A Strand-and-Helix Minibinder on a Corynebacterium Protein-Tyrosine-Phosphatase

The target is a protein-tyrosine-phosphatase from Corynebacterium, possibly one domain of the full protein. Enzymes of this family remove phosphate groups from tyrosine residues in other proteins. The binder is a minibinder of 75 residues. Every structure and every outcome described here is computed, and no experiment stands behind any of them.

Target sequence: MTVDLYQARIPFQRDGVRFDHTMITHIQAGLHLGGCRAAGLLPIPAHIDHIVRLTAADFYDTQSAPQLLSNTVLDVLDTTTQDLKALWPVAEHIATTIPESENVLIHCQMGINRSAALMTRVLMLRNDCTADEAIALLRDRRSPFVLFNEHFVEQLRAL

Starting design: MKLRILVIFRRGNKAFALARDDDGKVKIYAFNYDESSRLRLDKAEPIPFSEVAGYLSESEVRLIEILMEYFEKRP

Computed backbone of the complex, before any changes:
């Protein structure tokens, strides 16, 4: 039995706000933004060619995904002091080197702050748009709560 | 020896990775996939950075270089 991660939802509540979004959202050609569920390793969808994990813990089974062309791990914290400088070279690589015909999954735990920050920079580069325009797109496609971490928004706006 | 993969790029039945070993050292490794398309982690061979350019794109080599510096500064 295969779970469709684009339909499966992540029930989560933080600071009195309920988040109810799919585990993975297709953002635009070649770009997928995701979270993960609380337990166990998720299978990587067969169409994903590249995965970027922004958490210390494993949430996707990269060893059982022979289609993967790359896997990048950056342990990033969702805090008001976390520096995002290491993400920008990864965003440049995705935006300029990986063709739109290859599918990239960028994920963290919820797919709302950390992975959304990296995705925002990728969108800024691919679409030649501002941080605010890319954030608005993500909020429309995934959740109005995307990038509620204002410290991350400030760092994106400074690019 | 246990390797913690930080970045890995697949090229056919081979893969090239930036990884951290049990001593916390960050190096570049070459791997082969077995017949079941799983990495042979027990057969990993460290390779010099100069050899990587022959296998990966310029952008992939640059990313490894940048991330190597980043991870060498983190305990």
């Amino acid at each position: 039995m295969t779970v469709d991660l684009y339909q499966a939802r992540i029930p989560f509540q933080r600071d009195g706000v309920r988040f109810d979004h799919t585990m993975i959202t297709h953002i635009q050609a070649g770009l997928h933004l995701g979270g993960c569920r609380a337990a166990g390793l998720l299978p990587i969808p067969a169409h994903i060619d590249h995965i970027v994990r922004l958490t210390a813990a494993d949430f996707y089974d990269t060893q059982s995904a022979p289609q993967l062309l790359s896997n990048t791990v950056l342990d990033v914290l969702d805090t008001t002091t976390q520096d995002l400088k290491a993400l920008w070279p990864v965003a440049e690589h995705i935006a300029t080197t990986i063709p739109e015909s290859e599918n990239v999954l960028i994920h963290c735990q919820m797919g709302i702050n950390r992975s959304a920050a990296l995705m925002t920079r990728v969108l800024m580069l691919r679409n030649d748009c501002t941080a605010d325009e890319a954030i608005a797109l993500l909020r429309d496609r995934r959740s109005p709560f995307v990038l509620f971490n204002e410290h991350f928004v400030e760092q994106l706006r400074a690019l | 020896m246990k390797l913690r993969i930080l970045v890995i790029f697949r090229r056919g039945n081979k893969a090239f990775a930036l990884a951290r070993d049990d001593d916390g050292k960050v190096k570049i490794y070459a791997f082969n996939y077995d017949e079941s398309s799983r990495l042979r982690l027990d057969k990993a061979e460290p390779i010099p950075f100069s050899e990587v350019a022959g296998y990966l794109s310029e952008s992939e080599v640059r990313l490894i270089e940048i991330l190597m510096e980043y991870f060498e500064k983190r305990p």

The starting design meets the target with three of its parts. Its first strand runs along the target strand Ser70 to Val73, where binder Leu6, Ile8 and Arg10 form backbone hydrogen bonds with target Val73, Asn71 and Leu69. Phe9 packs on target Ser70, and the Arg10 side chain also bonds to the backbone of target Pro66. A binder loop, with Ser37 and Arg38, lies over the target loop around Ser64 and Pro66. The binder's second helix rests against the target helix that holds Ala86, Pro89, Val90, His93 and Thr97. There Ser59 forms hydrogen bonds, while Leu63, Ile66 and Tyr70 pack; Phe71 reaches target Leu74. This design is the first parent.

The first mutant carries p.Leu6Asn/p.Ser59Tyr. Leu6, on the first strand, pairs through its backbone with target Val73; Ser59, on the second helix, hydrogen-bonds to target His93 and Thr97 and packs on Thr97. Introducing p.Leu6Asn/p.Ser59Tyr into the binder is predicted to lower its affinity for the target by a wide margin, and the parent stays. The model finds no dependable placement, so there are no new contacts to read. Tyrosine is much bulkier than serine and may not fit beside that helix, but the two swaps are not separated.

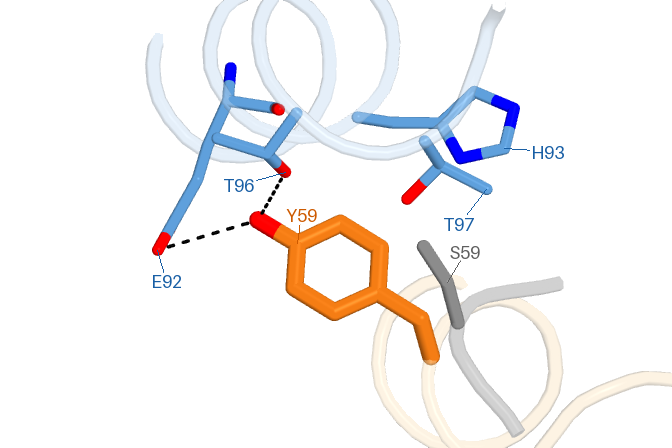
Close-up of p.Ser59Tyr, with the old side chain in gray, the new one in orange and target residues Glu92, His93, Thr96 and Thr97 in blue. Here and below, any dashes link polar atoms that lie close in one sampled model; the text counts only contacts that most of the models share.

The next mutant has p.Val7Gln, also on the first strand. Val7 makes only light contact with target Asn71 and Thr72. The short version for p.Val7Gln: likely much worse binding, so the parent is kept. Again the predicted complex does not settle. Glutamine is longer and more polar than valine, which probably suits this snug spot on the strand less well.

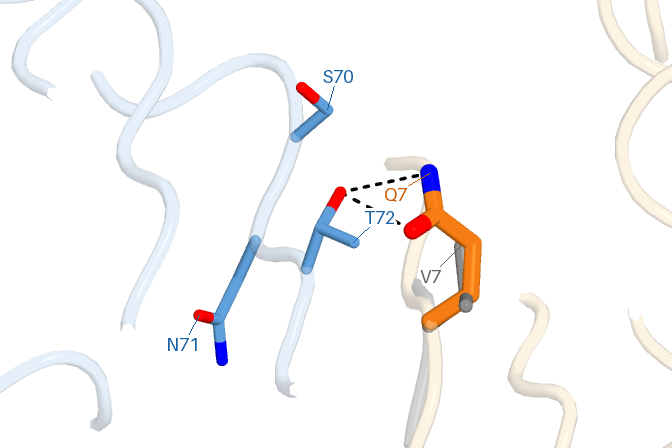
Close-up of p.Val7Gln beside target residues Ser70, Asn71 and Thr72.

One residue along, the swap is p.Ile8Val. Ile8 forms a backbone hydrogen bond with target Asn71 and packs its side chain on the same residue. The predicted grip of the p.Ile8Val variant on the target loosens, and the parent remains. The backbone bond survives, but the packing on Asn71 is gone; Arg10 gains packing on target Pro66. Valine is smaller than isoleucine, and probably leaves part of this surface uncovered.

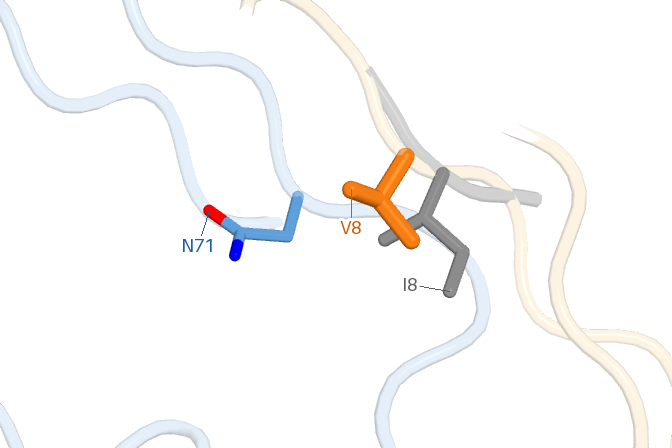
Close-up of p.Ile8Val at target residue Asn71.

On the second helix, the following mutant has p.Glu60Asp. Glu60 lies close to target His93 with only slight contact. Introducing p.Glu60Asp into the binder is expected to lower its affinity for the target, and the parent stands. Asp60 touches His93 as lightly as before. The losses lie elsewhere: Arg10 no longer bonds to the backbone of target Pro66, and Ser59 gives up its hydrogen bonds to His93 and Thr97, while Tyr70 gains packing on target Lys85. Why so small a swap has such distant effects is not clear from the contacts.

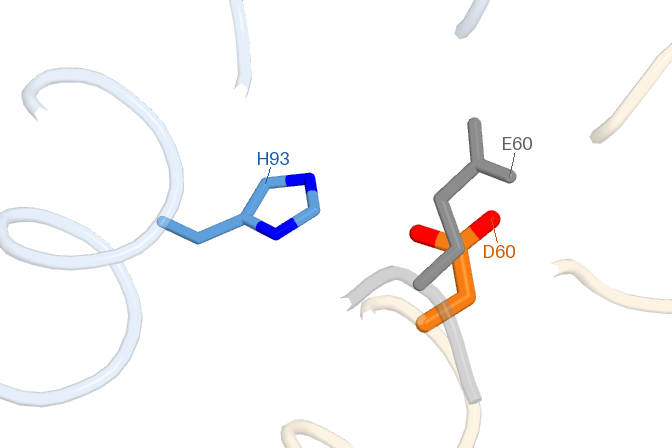
Close-up of p.Glu60Asp near target residue His93.

The binder loop is changed next, with p.Leu39Ser. Leu39 lies lightly against target Gln63. The short version for p.Leu39Ser: likely far worse binding, and the parent is unchanged. No reliable arrangement of the complex emerges. Serine is smaller and more polar, so the loop probably loses useful hydrophobic bulk.

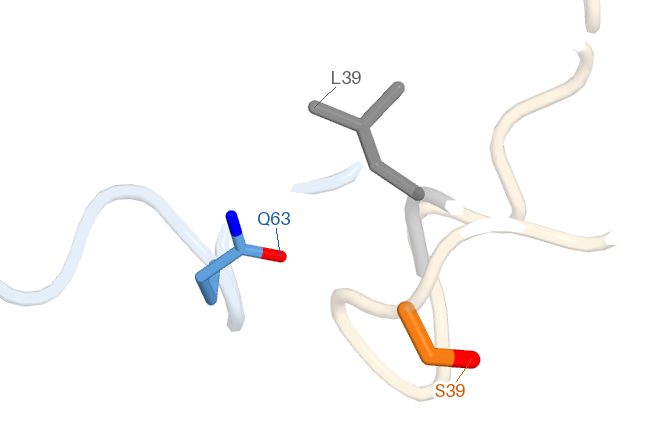
Close-up of p.Leu39Ser by target residue Gln63, with the variant laid onto the earlier design's pose.

Position 60 returns with p.Glu60Phe. In the parent, Glu60 still sits on the second helix with its slight contact to target His93. The computed grip of the p.Glu60Phe variant on the target loosens badly, and the parent is retained. The model cannot place the pair with confidence. Phenylalanine removes the negative charge that both glutamate and aspartate carry, which may be why it is predicted to do worse than aspartate here.

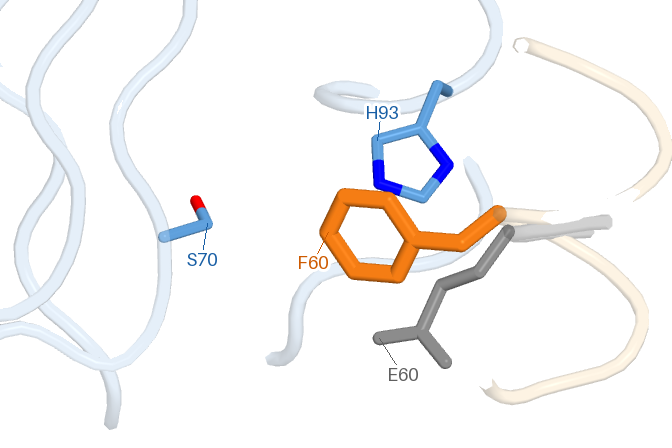
Close-up of p.Glu60Phe near target residues Ser70 and His93.

Back on the first strand, the swap is p.Ile8Phe. Ile8 pairs with target Asn71 through its backbone and packs on it. Introducing p.Ile8Phe into the binder is predicted to raise its affinity for the target by a wide margin, and this mutant becomes the parent. Phe8 keeps both the backbone bond and the packing on Asn71. The listed contacts therefore do not account for so large a gain, though a larger aromatic side chain may cover more of the surface, in keeping with the loss seen with the smaller valine.

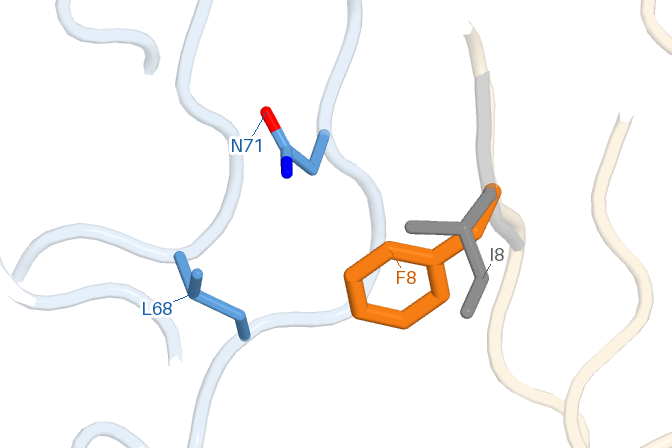
Close-up of p.Ile8Phe at target residues Leu68 and Asn71.

Two helix positions change together in p.Leu63Trp/p.Phe71Arg. Leu63 packs on target Pro89, Val90 and His93; Phe71 packs on target Leu74. The short version for p.Leu63Trp/p.Phe71Arg: likely much worse binding, with the parent kept. The prediction gives no trustworthy pose. Tryptophan may be too large for the place leucine fills, and arginine puts a charge where a hydrophobic ring had been, but the pair cannot be told apart.

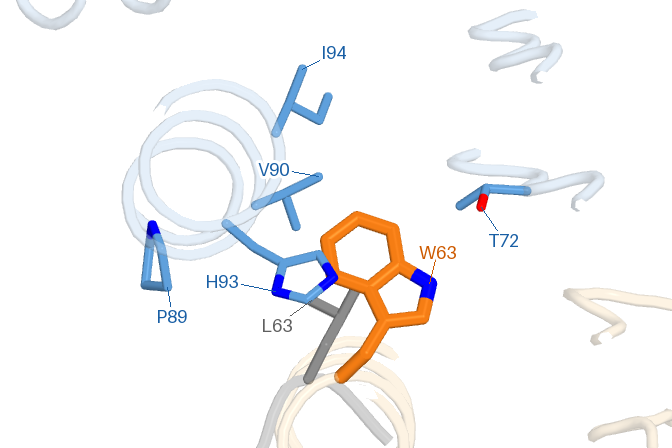
Close-up of p.Leu63Trp among target residues Thr72, Pro89, Val90, His93 and Ile94.

In the binder loop, the next mutant has p.Ser37Gly. Ser37 packs on target Pro66. The modelled grip of the p.Ser37Gly variant on the target tightens, and it becomes the parent. Gly37 only grazes target Gln63, Ser64, Ala65 and Pro66, yet Leu39 now forms a backbone hydrogen bond with Gln63. Glycine is the most flexible residue, and may let the loop settle into that pairing.

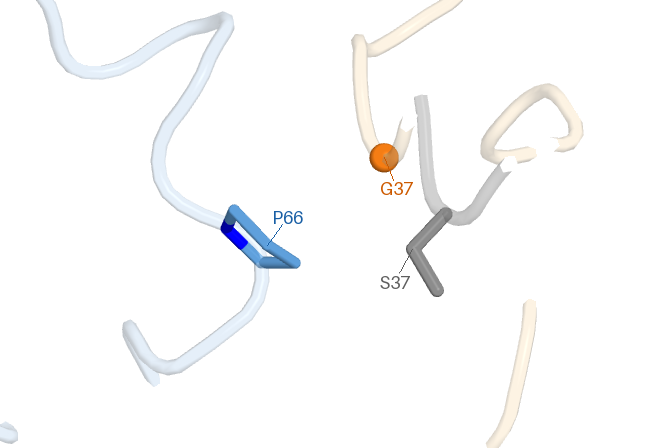
Close-up of p.Ser37Gly at target residue Pro66.

The swap p.Leu39Tyr follows in the same loop. In the new parent, Leu39 both packs on target Gln63 and pairs with it through the backbone. Introducing p.Leu39Tyr into the binder is expected to lower its affinity for the target, so the parent holds. Tyr39 still packs on Gln63, but the backbone bond is lost, as is the packing of neighboring Leu41 on Gln63. The larger side chain may push the loop out of its favorable position.

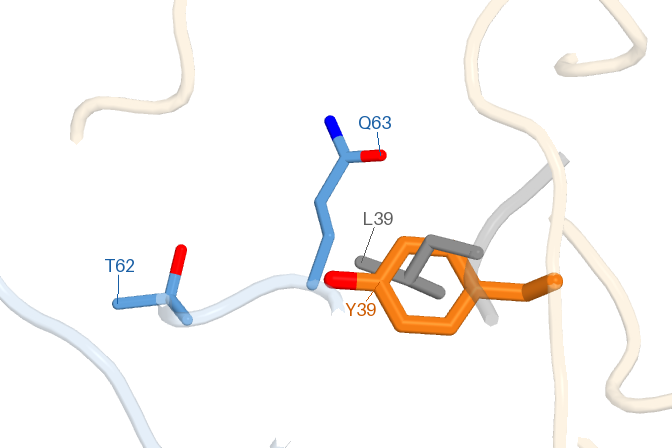
Close-up of p.Leu39Tyr at target residues Thr62 and Gln63.

Loop and helix change together in p.Arg38Ile/p.Phe71His. Arg38 makes a salt bridge with target Asp61, hydrogen-bonds to target Gln63 and Ser64, and packs on Gln63; Phe71 packs on target Leu74. The short version for p.Arg38Ile/p.Phe71His: likely better binding, and this mutant is the new parent. Ile38 merely grazes Gln63 and Ser64. The His71 side chain bonds to the backbone of target Val73 and packs on that residue. Nearby, the Tyr70 side chain bonds to the backbone of target Asp75, and Arg74 forms a salt bridge with Asp75, while Leu63 stops packing on Pro89. The gains gather around histidine, which can both pack and hydrogen-bond, but no mutant tests either swap alone.

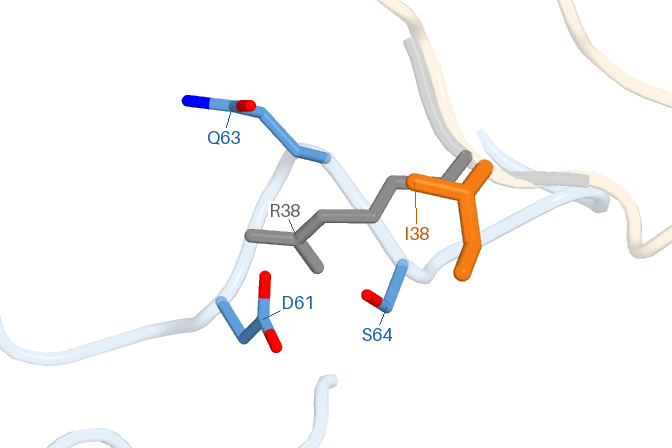
Close-up of p.Arg38Ile near target residues Asp61, Gln63 and Ser64.

On the first strand, p.Phe9Gln is next. Phe9 packs on target Ser70. The predicted grip of the p.Phe9Gln variant on the target loosens severely, and the parent stays in place. Gln9 only skims target Leu69, Ser70 and His93. Phe8 loses its packing on target Leu68, and Leu39 loses both its backbone bond to Gln63 and its packing there. Glutamine has no aromatic ring to replace the one removed, a likely cause of the weaker packing.

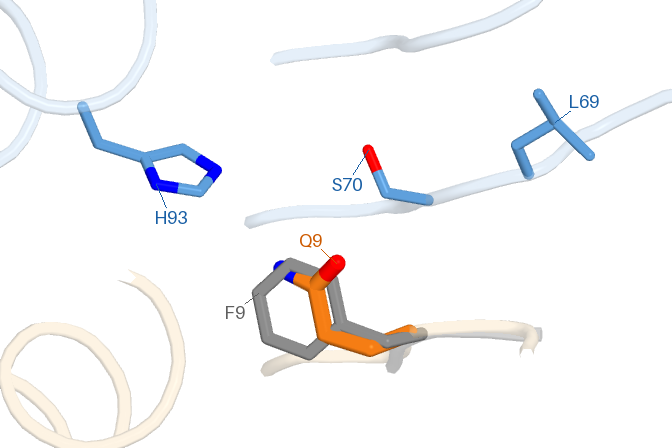
Close-up of p.Phe9Gln near target residues Leu69, Ser70 and His93.

The second helix then takes p.Leu67Phe/p.Tyr70Arg. Leu67 packs on target Leu74; Tyr70 packs on target Leu74 and Ala86, and its side chain bonds to the backbone of Asp75. Introducing p.Leu67Phe/p.Tyr70Arg into the binder is predicted to lower its affinity for the target sharply, and the parent is kept. The complex cannot be modelled with any certainty. Arginine replaces an aromatic ring with a charged chain, which may cost packing, though phenylalanine at 67 could share the blame.

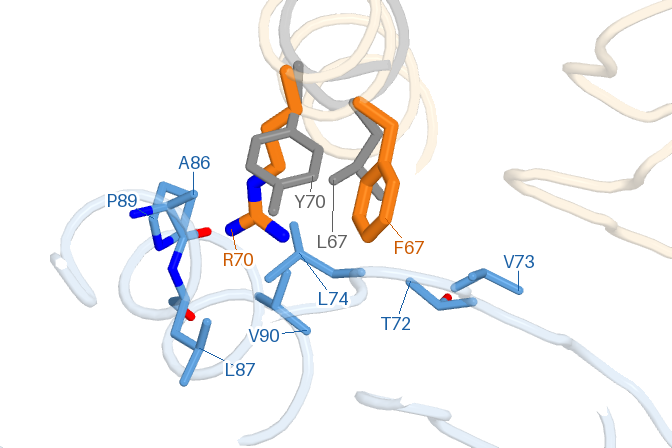
Close-up of p.Leu67Phe/p.Tyr70Arg among target residues Thr72, Val73, Leu74, Ala86, Leu87, Pro89 and Val90, with the variant laid onto the earlier design's pose.

Strand and helix are both altered in p.Leu6Trp/p.Tyr70Glu. Leu6 has its backbone bond to target Val73, and Tyr70 has the packing and hydrogen bond just described. The short version for p.Leu6Trp/p.Tyr70Glu: likely far worse binding, so the parent remains. Trp6 keeps the backbone bond, and Val7 gains packing on target Thr72. Glu70 packs only on Ala86, however, and His71 no longer packs on Val73. A negative charge close to target Asp75 is probably unwelcome, but the effect of tryptophan is not isolated.

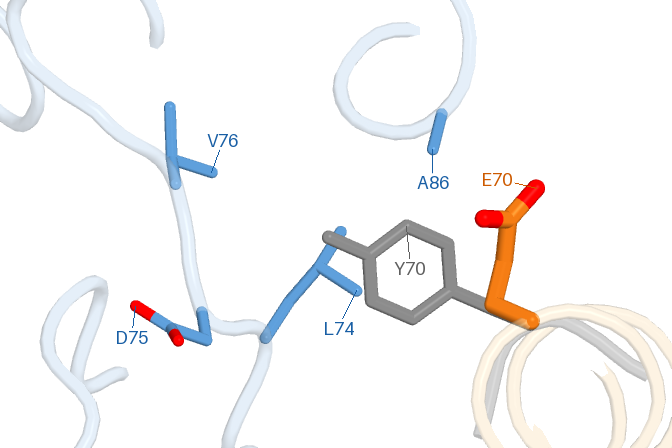
Close-up of p.Tyr70Glu near target residues Leu74, Asp75, Val76 and Ala86.

Another pair, p.Leu6Tyr/p.Gly37Lys, changes the strand and the loop. Leu6 again contributes its backbone bond to target Val73, while Gly37 lies lightly over target Gln63, Ala65 and Pro66. The computed grip of the p.Leu6Tyr/p.Gly37Lys variant on the target loosens greatly, and the parent is unchanged. Tyr6 keeps the bond and adds packing on Val73, but His71 loses its own packing there; Lys37 touches only Pro66, and lightly. The bulkier tyrosine may compete with His71 for Val73, though lysine may also do harm.

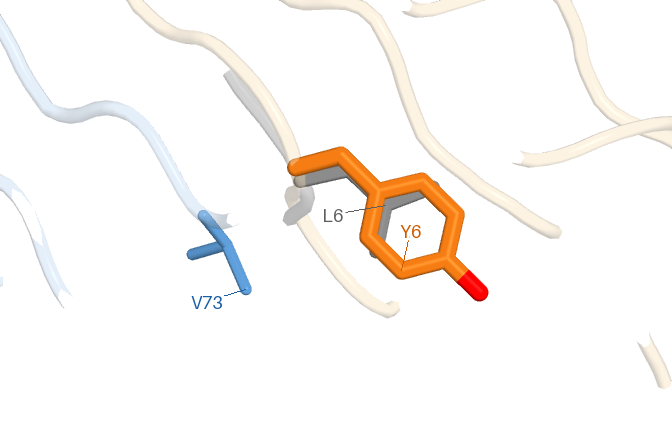
Close-up of p.Leu6Tyr at target residue Val73.

The strand swap p.Arg10Glu comes next. The Arg10 side chain bonds to the backbone of target Pro66 and packs on target Leu69, while its backbone pairs with Leu69. Introducing p.Arg10Glu into the binder is expected to lower its affinity for the target by a large amount, and the parent stays. The model offers no settled pose. Glutamate is shorter and reverses the charge, so it probably cannot take over arginine's role.

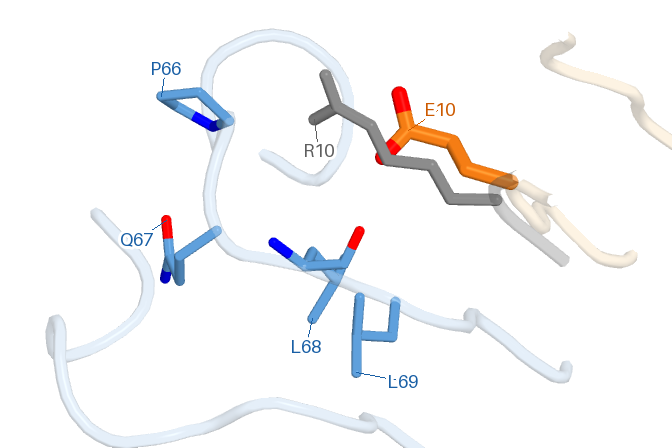
Close-up of p.Arg10Glu by target residues Pro66, Gln67, Leu68 and Leu69, with the variant laid onto the earlier design's pose.

Two more strand positions change in p.Ile5Met/p.Val7Phe. Ile5 lightly touches target Asn71 and Val73; Val7 lightly touches Asn71 and Thr72. The short version for p.Ile5Met/p.Val7Phe: likely much worse binding, and the parent is retained. Met5 has slight contact with target Arg53, Asn71 and Val73, Phe7 packs on Thr72, and Leu67 gains packing on Thr72 as well. Contact is added, not lost, so the listed contacts do not explain the result.

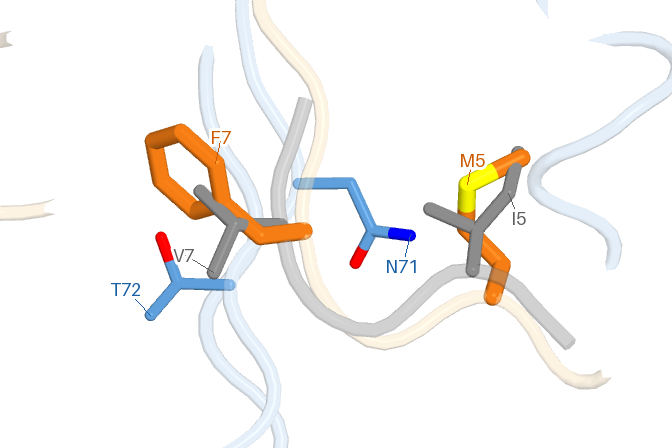
Close-up of p.Ile5Met/p.Val7Phe at target residues Asn71 and Thr72.

On the second helix, the swap is p.Arg62Val. Arg62 lies lightly against target Pro89 and Glu92. The modelled grip of the p.Arg62Val variant on the target loosens markedly, and the parent holds. Val62 has no lasting contact with the target. Leu39 loses its backbone bond and packing at Gln63, and His71 its packing on Val73. Removing a positive charge near acidic Glu92 is a plausible part of the cause.

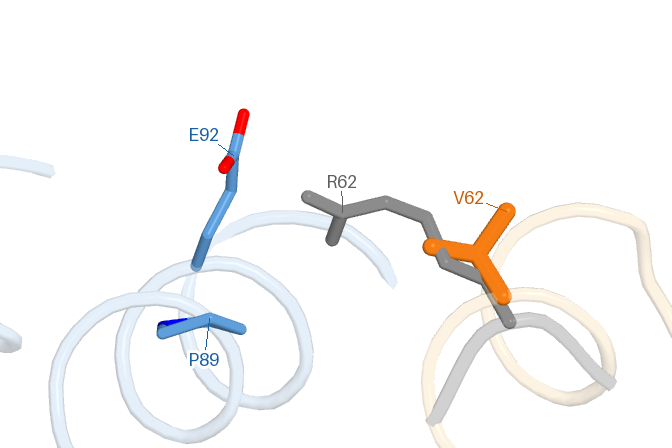
Close-up of p.Arg62Val near target residues Pro89 and Glu92.

Further along that helix comes p.Leu67Gln. Leu67 packs on target Leu74. Introducing p.Leu67Gln into the binder is predicted to lower its affinity for the target considerably, and the parent is kept. Gln67 only brushes target Val73, Leu74, Ala86 and Val90, while Leu39 stops packing on Gln63 and His71 on Val73. A polar side chain is probably a poor match for these mostly hydrophobic neighbors.

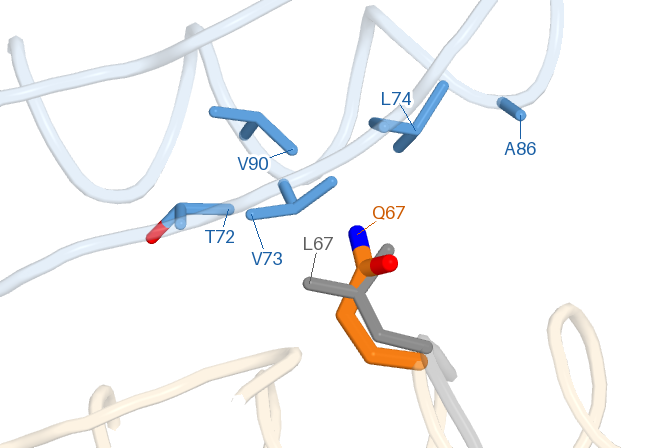
Close-up of p.Leu67Gln among target residues Thr72, Val73, Leu74, Ala86 and Val90.

The best design overall is therefore the parent carrying p.Ile8Phe/p.Ser37Gly/p.Arg38Ile/p.Phe71His, predicted to bind far better than the starting design.

Final design: MKLRILVFFRRGNKAFALARDDDGKVKIYAFNYDESGILRLDKAEPIPFSEVAGYLSESEVRLIEILMEYHEKRP

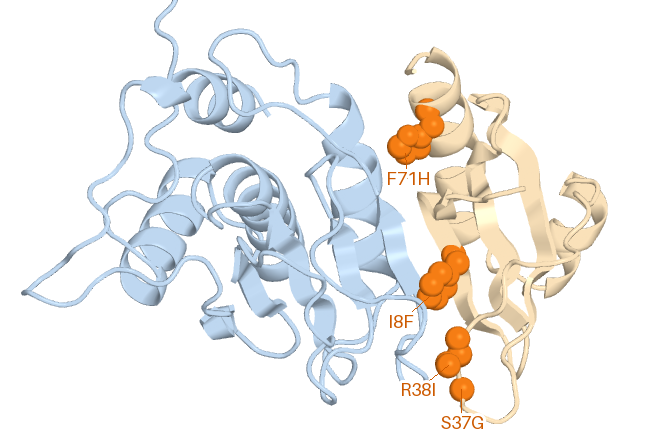
The whole final complex, with the target in pale blue, the binder in pale orange and the side chains that differ from the start as orange spheres.

What this target wants from a binder, as far as the predictions show, is a strand, a loop and a helix working together. On the strand, they favor backbone pairing with target Leu69, Asn71 and Val73, a large aromatic at position 8, phenylalanine at 9 and arginine at 10. Position 7 seems to want its small valine: glutamine fares far worse, and so does phenylalanine, although that came with a change at 5. Larger aromatics at 6 appear only in losing pairs, so caution there is reasonable but unproven.

In the loop, the predictions favor glycine at 37 and leucine at 39, where both serine and tyrosine do worse. Isoleucine at 38 is acceptable alongside histidine at 71, but its own share is unknown.

On the helix, they favor leucine at 67 facing the hydrophobic patch around target Leu74, glutamate at 60 and arginine at 62. Tyrosine at 70 and histidine at 71 supply packing and hydrogen bonds beside Val73, Leu74 and Asp75; the replacements tried at 70 all lose, though always in company. Serine at 59 and leucine at 63 hold useful contacts, and their bulkier replacements were likewise tested only in pairs. The changes best avoided are a polar side chain at 9 or 67, a reversed charge at 10, and the loss of charge at 60 or 62.